The target is radial spoke head 14 homolog from Percomorphaceae, possibly a single domain of it: PEHPQNQREDSYLILMDPNRAPVAFGRRAVPQLFEQLQVQDPAHKVRALTSLCDLVHDPERLYQTVTGGFLEQLQVQLQDEDDAVRSKTCELLHLVMNHSIGR

The starting design is an 82-residue minibinder: SKRKVLRALIRMLKKVRKNPNLSSEEAKKAIEEAIKFLKKEGMKSPVKDFSFLAKIFKENPKLKSKEKRFLIKTAISILEAQ

The predicted pose of the binder on its target:
Amino acid sequence: PEHPQNQREDSYLILMDPNRAPVAFGRRAVPQLFEQLQVQDPAHKVRALTSLCDLVHDPERLYQTVTGGFLEQLQVQLQDEDDAVRSKTCELLHLVMNHSIGR
Amino acid sequence: SKRKVLRALIRMLKKVRKNPNLSSEEAKKAIEEAIKFLKKEGMKSPVKDFSFLAKIFKENPKLKSKEKRFLIKTAISILEAQ
Repeated sequence: PEHPQNQREDSYLILMDPNRAPVAFGRRAVPQLFEQLQVQDPAHKVRALTSLCDLVHDPERLYQTVTGGFLEQLQVQLQDEDDAVRSKTCELLHLVMNHSIGR
Repeated sequence: SKRKVLRALIRMLKKVRKNPNLSSEEAKKAIEEAIKFLKKEGMKSPVKDFSFLAKIFKENPKLKSKEKRFLIKTAISILEAQ
């Protein structure tokens, strides 16, 4: 019997880019990354924010981010003590607010 | 005209972004001034976006000038897309 595809793809994502957070399949991808912003570790937050920046280039993921109330959660990250967390948060806000969907 | 208002706001925001020591109060006031003109022109979508930005500047005192200037760049991009 073959190895489950989901396990293999999760391993592949981790191995391909340690600077990004693992991304769940389907509708859990965006919410799970926002859950990771609740941790204290700035490196974890930056990885999650970086993955979110990748995801929001997809119009469906952008729509989910805007309509799911996640923009207020990004406001919280602007209070983070870590410069990298704040900078990456600004990059994500730019992508979300400047994207043509919903305009 | 709407185009003239947008160009004037973009010029004003570009001047604001050039300030290396931009304060949160200065950023907020610039955005609020833009909102007044955008409302007058009936441009609801950029008013909503700019209101969110004004809230960010009001509620996030730890933002450094670089981050505030980056968000002003976002505001300029929003107007350029109109």

The site on the target is mostly helical. It offers nonpolar side chains (L71, L78, C90, L93, M97), polar ones (Q75, Q79, S87, H94, N98) and a charged patch (D80, E81, D83, R86). The binder faces it with helix 3, helix 4 and the loop between them. All structures and outcomes here are computed, and none is measured. Every mutation is in the binder.

## Trial 1

What do N60S, F70M and S77H do to the starting design? N60 rests on target L78, F70 lies against target C90, E91 and H94, and S77 only grazes target H94 and N98.

The variant is predicted to bind more tightly and becomes the running best. S60 and M70 keep their predecessors' partners, H77 packs against H94 and N98, and binder E59 gains a hydrogen bond to target Q75. The larger histidine may fill space that serine leaves empty, though its effect is not isolated.

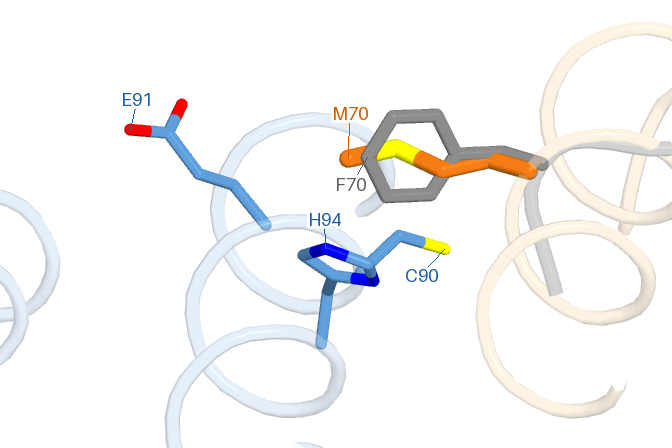
F70M beside target C90, E91 and H94, with the old side chain gray, the new one orange and target residues blue. These views use one predicted model apiece and draw its polar contacts as dashes; some don't hold up in repeat predictions, and the text doesn't count them.

## Trial 2

How do S45L, K48R and I78L fare? S45 has no steady contact, K48 brushes target R103, and I78 sits on target M97.

Predicted binding is about the same, so the running best stays. L45 and R48 make no lasting contact, and L78 of the binder still meets M97, which appears to accept either nonpolar shape.

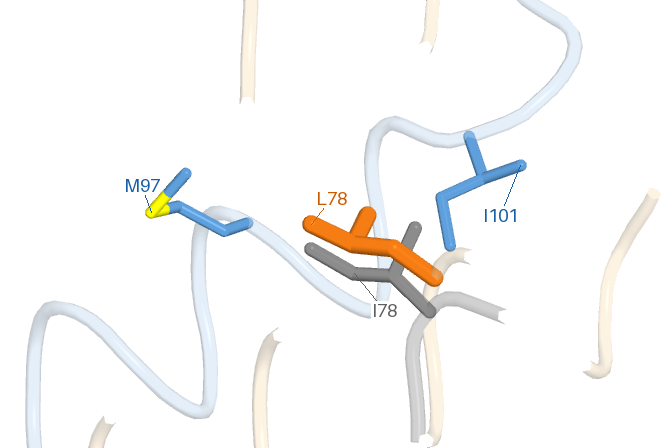
I78L with target M97 and I101.

## Trial 3

What follows from E59Y, L63N and K64A? E59 hydrogen-bonds to target Q75 and, through backbone, to Q79. L63 covers target L78, and K64 is near the like-charged target R86.

This variant is predicted to bind far more weakly and is dropped. No reliable pose emerges, so its contacts are unknown. Putting polar asparagine against a leucine is one plausible cost, and disturbing the hydrogen bonds at 59 is another.

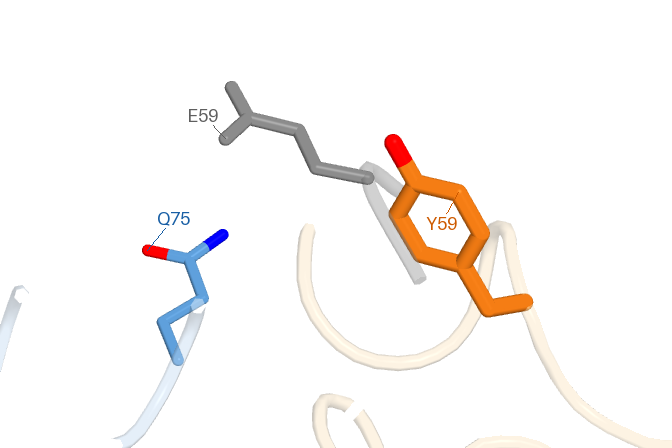
E59Y near target Q75, with the variant laid onto the earlier design's pose.

## Trial 4

Where do D49G, L53P and E67W lead? D49 and L53 both touch target M97, and D49 forms a salt bridge with target R103. E67 pairs with target R86 and lies against C90.

Binding is predicted to be much weaker, with no dependable placement, and the running best stands. Glycine and proline may destabilize helix 3, while tryptophan cannot replace the salt bridge at 67.

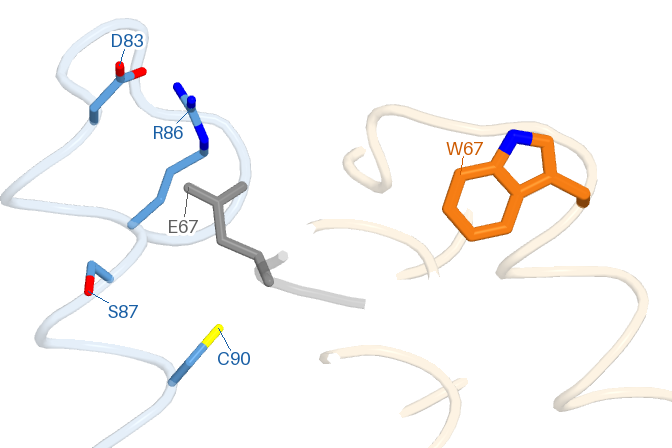
E67W by target D83, R86, S87 and C90, overlaid on the earlier design's pose.

## Trial 5

What about D49Q, L63F and H77S? D49 meets target M97 and R103, L63 meets target L78, and H77 meets target H94 and N98.

The design is predicted to bind far more weakly, lacks a convincing pose and is set aside. Phenylalanine may be too bulky at 63, and returning to serine probably gives up the packing at 77. The lost charge at 49 could also contribute.

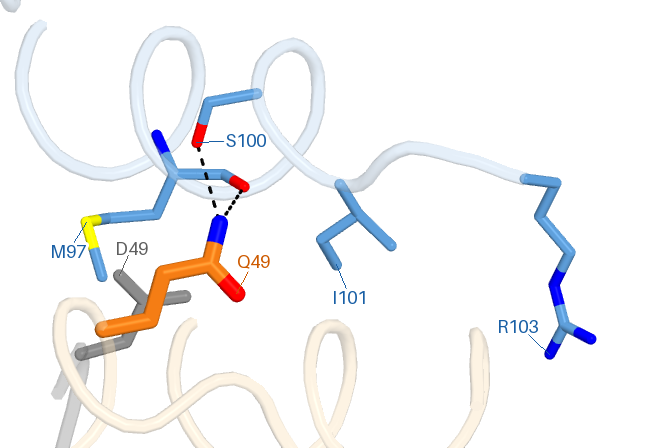
D49Q with target M97, S100, I101 and R103.

## Trial 6

What comes of K2R, K64S and E67D? K2 has no steady contact, K64 sits near target R86, and E67 bridges to that arginine while touching target C90.

Together they give a new running best, predicted to bind more tightly. D67 hydrogen-bonds to target S87 and packs on S87 and C90, while R2 and S64 have no steady partners. Binder A81 reaches target I101, although contacts with target L71 and Q75 are lost. Removing a positive charge beside R86 may help, as may the new bond to S87.

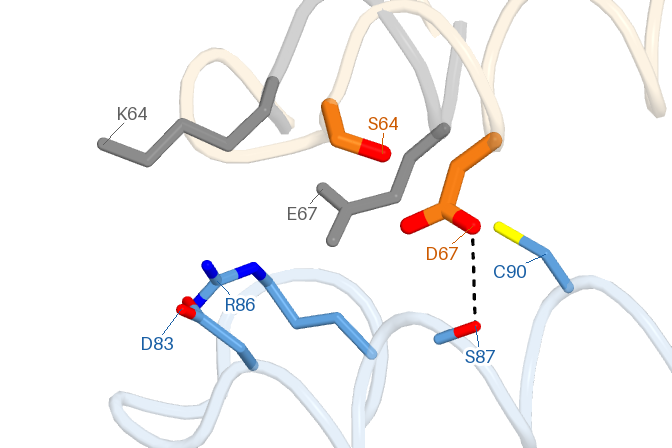
E67D and K64S with target D83, R86, S87 and C90.

## Trial 7

How does the binder respond to K55R, E59D and S60P? K55 skims target Q75, E59 makes a backbone hydrogen bond with target Q79, and S60 rests on target L78.

It is predicted to bind more weakly, and the mutations are discarded. R55 gains a salt bridge to target E72, but D59 and P60 only graze Q79. Binder P61 now meets L78 and Q79, while L63 leaves L78. Proline may reshape the loop at a cost that the new salt bridge does not repay.

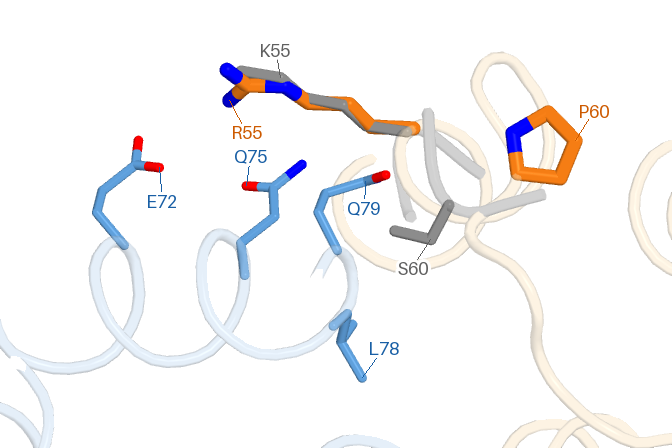
S60P and K55R with target E72, Q75, L78 and Q79.

## Trial 8

What happens with L53E, I56R and L63D? L53 lies on target M97, I56 on target L78, and L63 on both L78 and R86.

Far weaker binding is predicted, with no trustworthy pose, so none is kept. All three replace nonpolar side chains with charged ones, which are probably costly to bury against leucine and methionine.

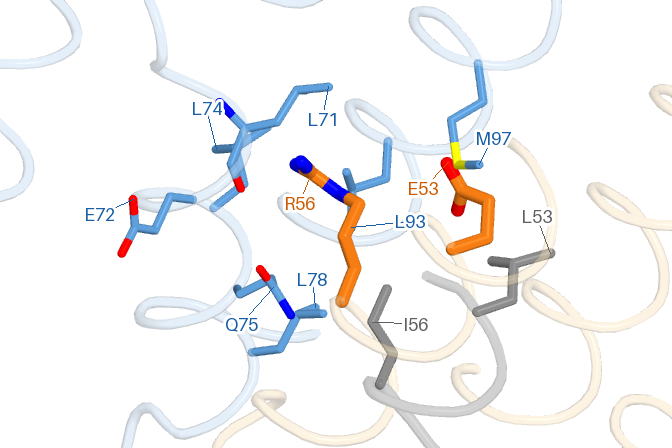
L53E and I56R, laid onto the earlier design's pose, among target residues including Q75, L78, L93 and M97.

## Trial 9

What is the effect of E59S, L71F and K73Y? E59 has its backbone hydrogen bond with target Q79, binder L71 touches target C90, and K73 touches target H94.

The result is predicted to bind more weakly and is not carried forward. S59 hydrogen-bonds to target Q75, F71 reaches C90 and L93, and Y73 stays on H94. Elsewhere, binder D49, S60 and K62 lose contacts with target M97, L78 and R86, respectively. The rings may shift how the binder sits.

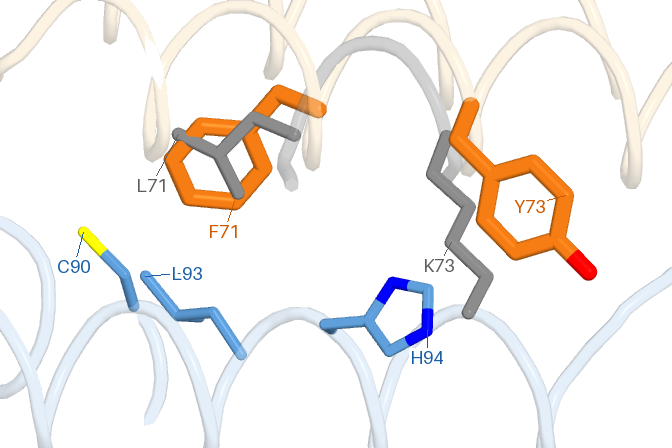
L71F and K73Y with target C90, L93 and H94.

## Trial 10

How do S45E and D67Q compare with the running best? S45 has no steady partner, while D67 hydrogen-bonds to target S87 and packs on S87 and C90.

The pair is predicted to bind more tightly and takes over as the running best. E45 has no steady partner either, but Q67 hydrogen-bonds to target D83, including its backbone, and to R86 and S87, while still touching C90. Contacts with target L71 and Q75 return, and a few others lapse. Glutamine is the likelier cause, since its neutral amide can both donate and accept hydrogen bonds amid mixed charges.

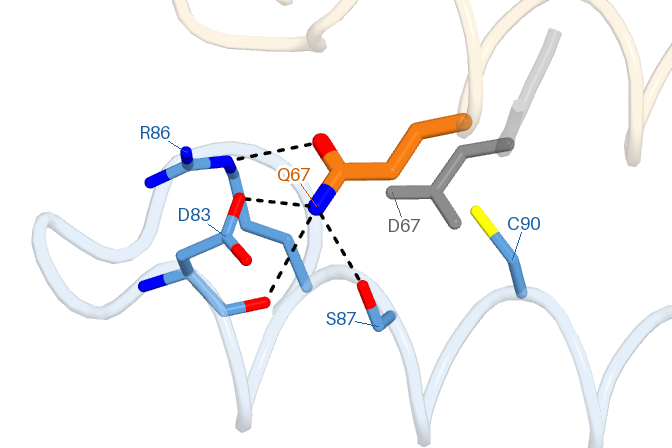
D67Q with target D83, R86, S87 and C90.

## Trial 11

What do D49A, P61T and A81G bring? D49 touches target M97, while P61 and A81 have no steady contacts.

Predicted binding hardly moves, and the running best stays. A49 meets target I101, and T61 hydrogen-bonds to target Q79. Binder F52 leaves target L93 and S60 leaves target L78, so gains and losses may cancel. Aspartate seems dispensable at 49.

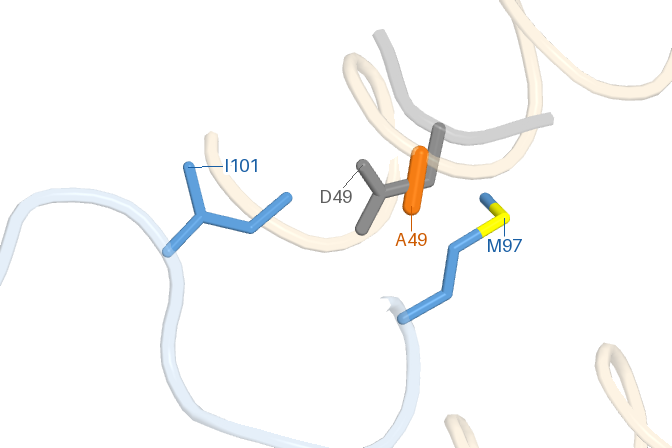
D49A with target M97 and I101.

## Trial 12

And if P61T and A81G come with S23T? None of the three old residues steadily touches the target.

Again the prediction is essentially unchanged, and nothing is adopted. T23 makes no lasting contact. T61 bonds to target Q79, and the same packing on target L93 and L78 is lost, suggesting the same trade.

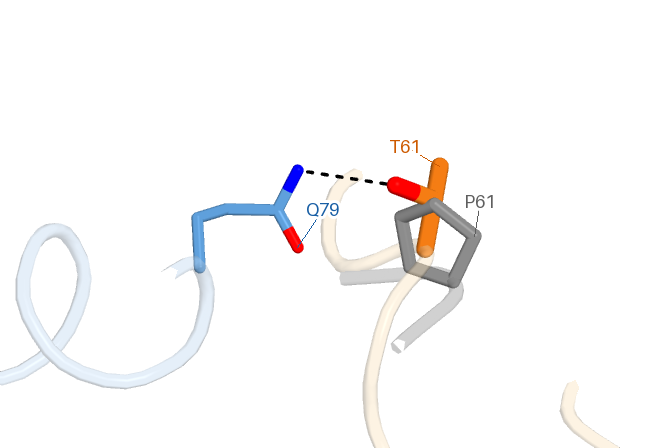
P61T with target Q79.

## Trial 13

What do V16A, P46V and K48E do? V16 is in helix 1, the others are in helix 3, and none has a steady target contact.

The variant is predicted to bind about as well as the running best, which it does not replace. The new residues also stay clear of the target, probably explaining the tolerance.

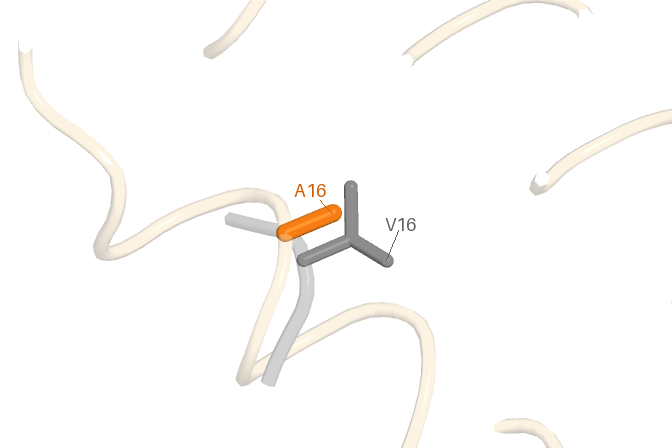
V16A, with no target residue close enough to draw.

## Trial 14

What results from K55Q, K62Q and L71W? K55 lies against target Q75, and binder L71 against target C90. K62 packs on target E81 and R86, with a salt bridge to the first and a backbone hydrogen bond with the second.

This combination is predicted to bind much more weakly and is dropped, with no credible pose. Glutamine cannot keep the salt bridge, and tryptophan may crowd C90.

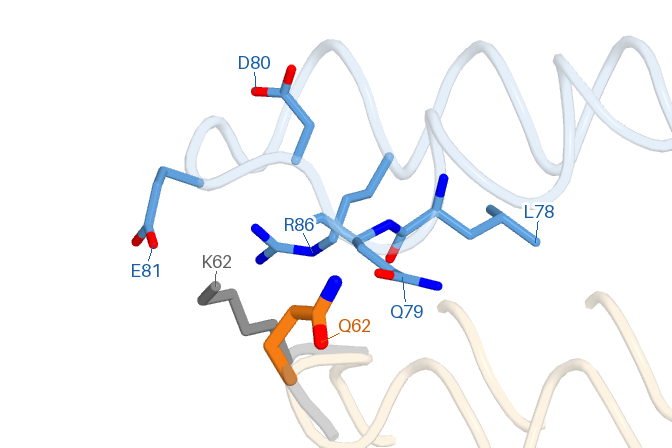
K62Q by target L78, Q79, D80, E81 and R86, overlaid on the earlier design's pose.

## Trial 15

How do P61T, I72V and A81G work out? P61, I72 and A81 all lack steady target contacts.

Predicted binding stays level, leaving the running best in place. V72 and G81 have no steady partners, and T61 again bonds to target Q79. Binder S60 loses target L78 and L63 loses target R86, which may offset that bond.

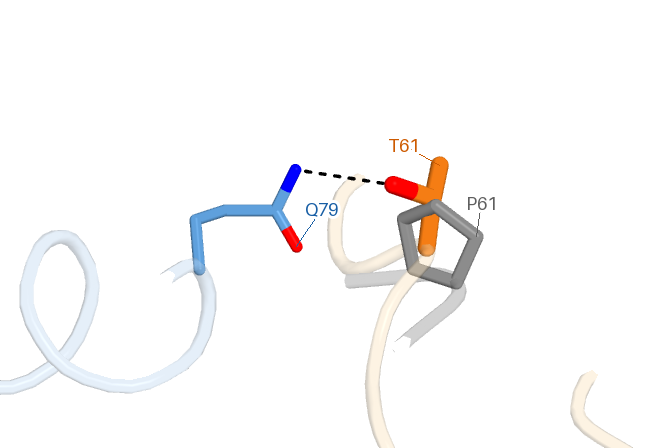
P61T beside target Q79.

## Trial 16

What changes with K62I, S64R and Q67L? K62 engages target E81 and R86, S64 brushes target D83, and Q67 hydrogen-bonds to target D83, R86 and S87.

The variant is predicted to bind far more weakly, has no reliable pose and is discarded. Nonpolar side chains at 62 and 67 cannot make the old salt bridge or side-chain hydrogen bonds, and R64 may be repelled by R86.

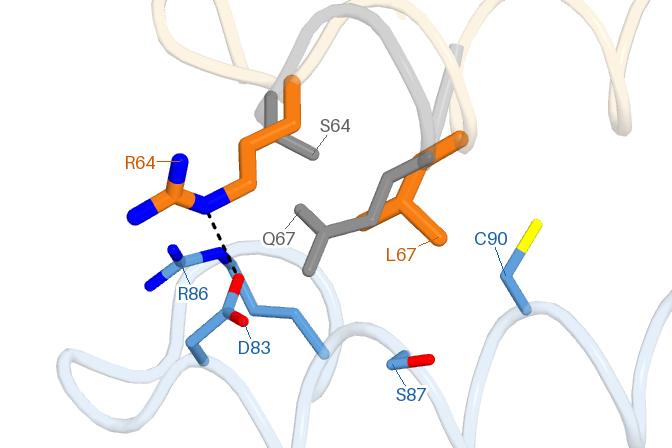
Q67L and S64R with target D83, R86, S87 and C90.

## Trial 17

What do E59V, L63M and S64A yield? E59 hydrogen-bonds to target Q75, L63 packs on target L78 and R86, and S64 grazes target D83.

Weaker binding is predicted, so the running best stands. V59 touches Q75 without a hydrogen bond, M63 keeps only L78, and A64 brushes D83 and R86. These losses may outweigh new contacts elsewhere with target Q75, Q79 and H94.

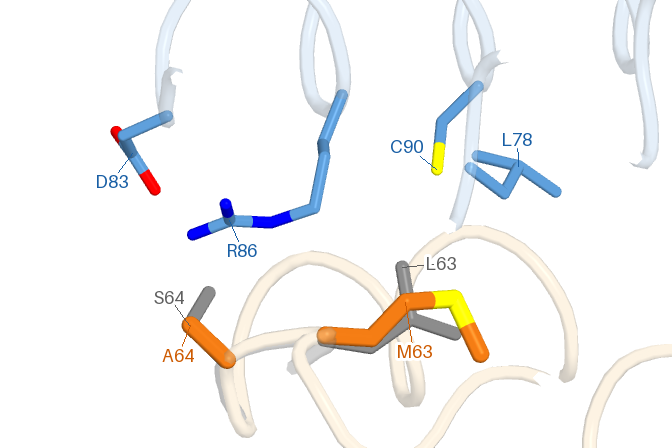
L63M and S64A with target L78, D83, R86 and C90.

## The final design

The overall best comes from trial 10 and carries K2R, S45E, N60S, K64S, E67Q, F70M and S77H. It has a confidently modelled interface and is predicted to bind far more tightly than the start.

Its sequence is: SRRKVLRALIRMLKKVRKNPNLSSEEAKKAIEEAIKFLKKEGMKEPVKDFSFLAKIFKESPKLSSKQKRMLIKTAIHILEAQ

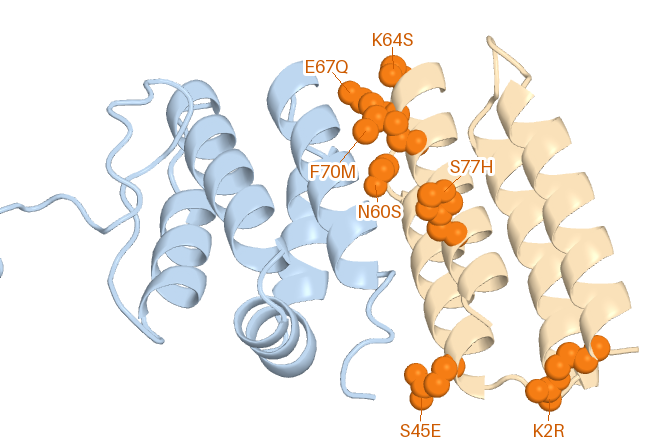
The final complex, with the target pale blue, the binder pale orange and side chains that differ from the start as orange spheres.

## What this target wants

Because the mutations come in groups, preferences at single positions are inferences. The predictions favor a nonpolar core: binder F52, L53 and I78 on target M97, binder I56 and L63 on target L78, and binder M70 and L71 on target C90. Leucine also serves at binder position 78.

Around that core, they favor glutamine at 67 for target D83, R86 and S87, lysine at 62 for target E81, and a small, neutral serine at 64. Binder E59 supplies a hydrogen bond to target Q75, while T74 and H77 meet target H94.

The predictions argue against charges in the core, proline at 53 or 60, aromatic rings at 63 or 71, and nonpolar side chains at 62 or 67. Every variant that replaces E59 or L63 also fares worse, so both are best left in place.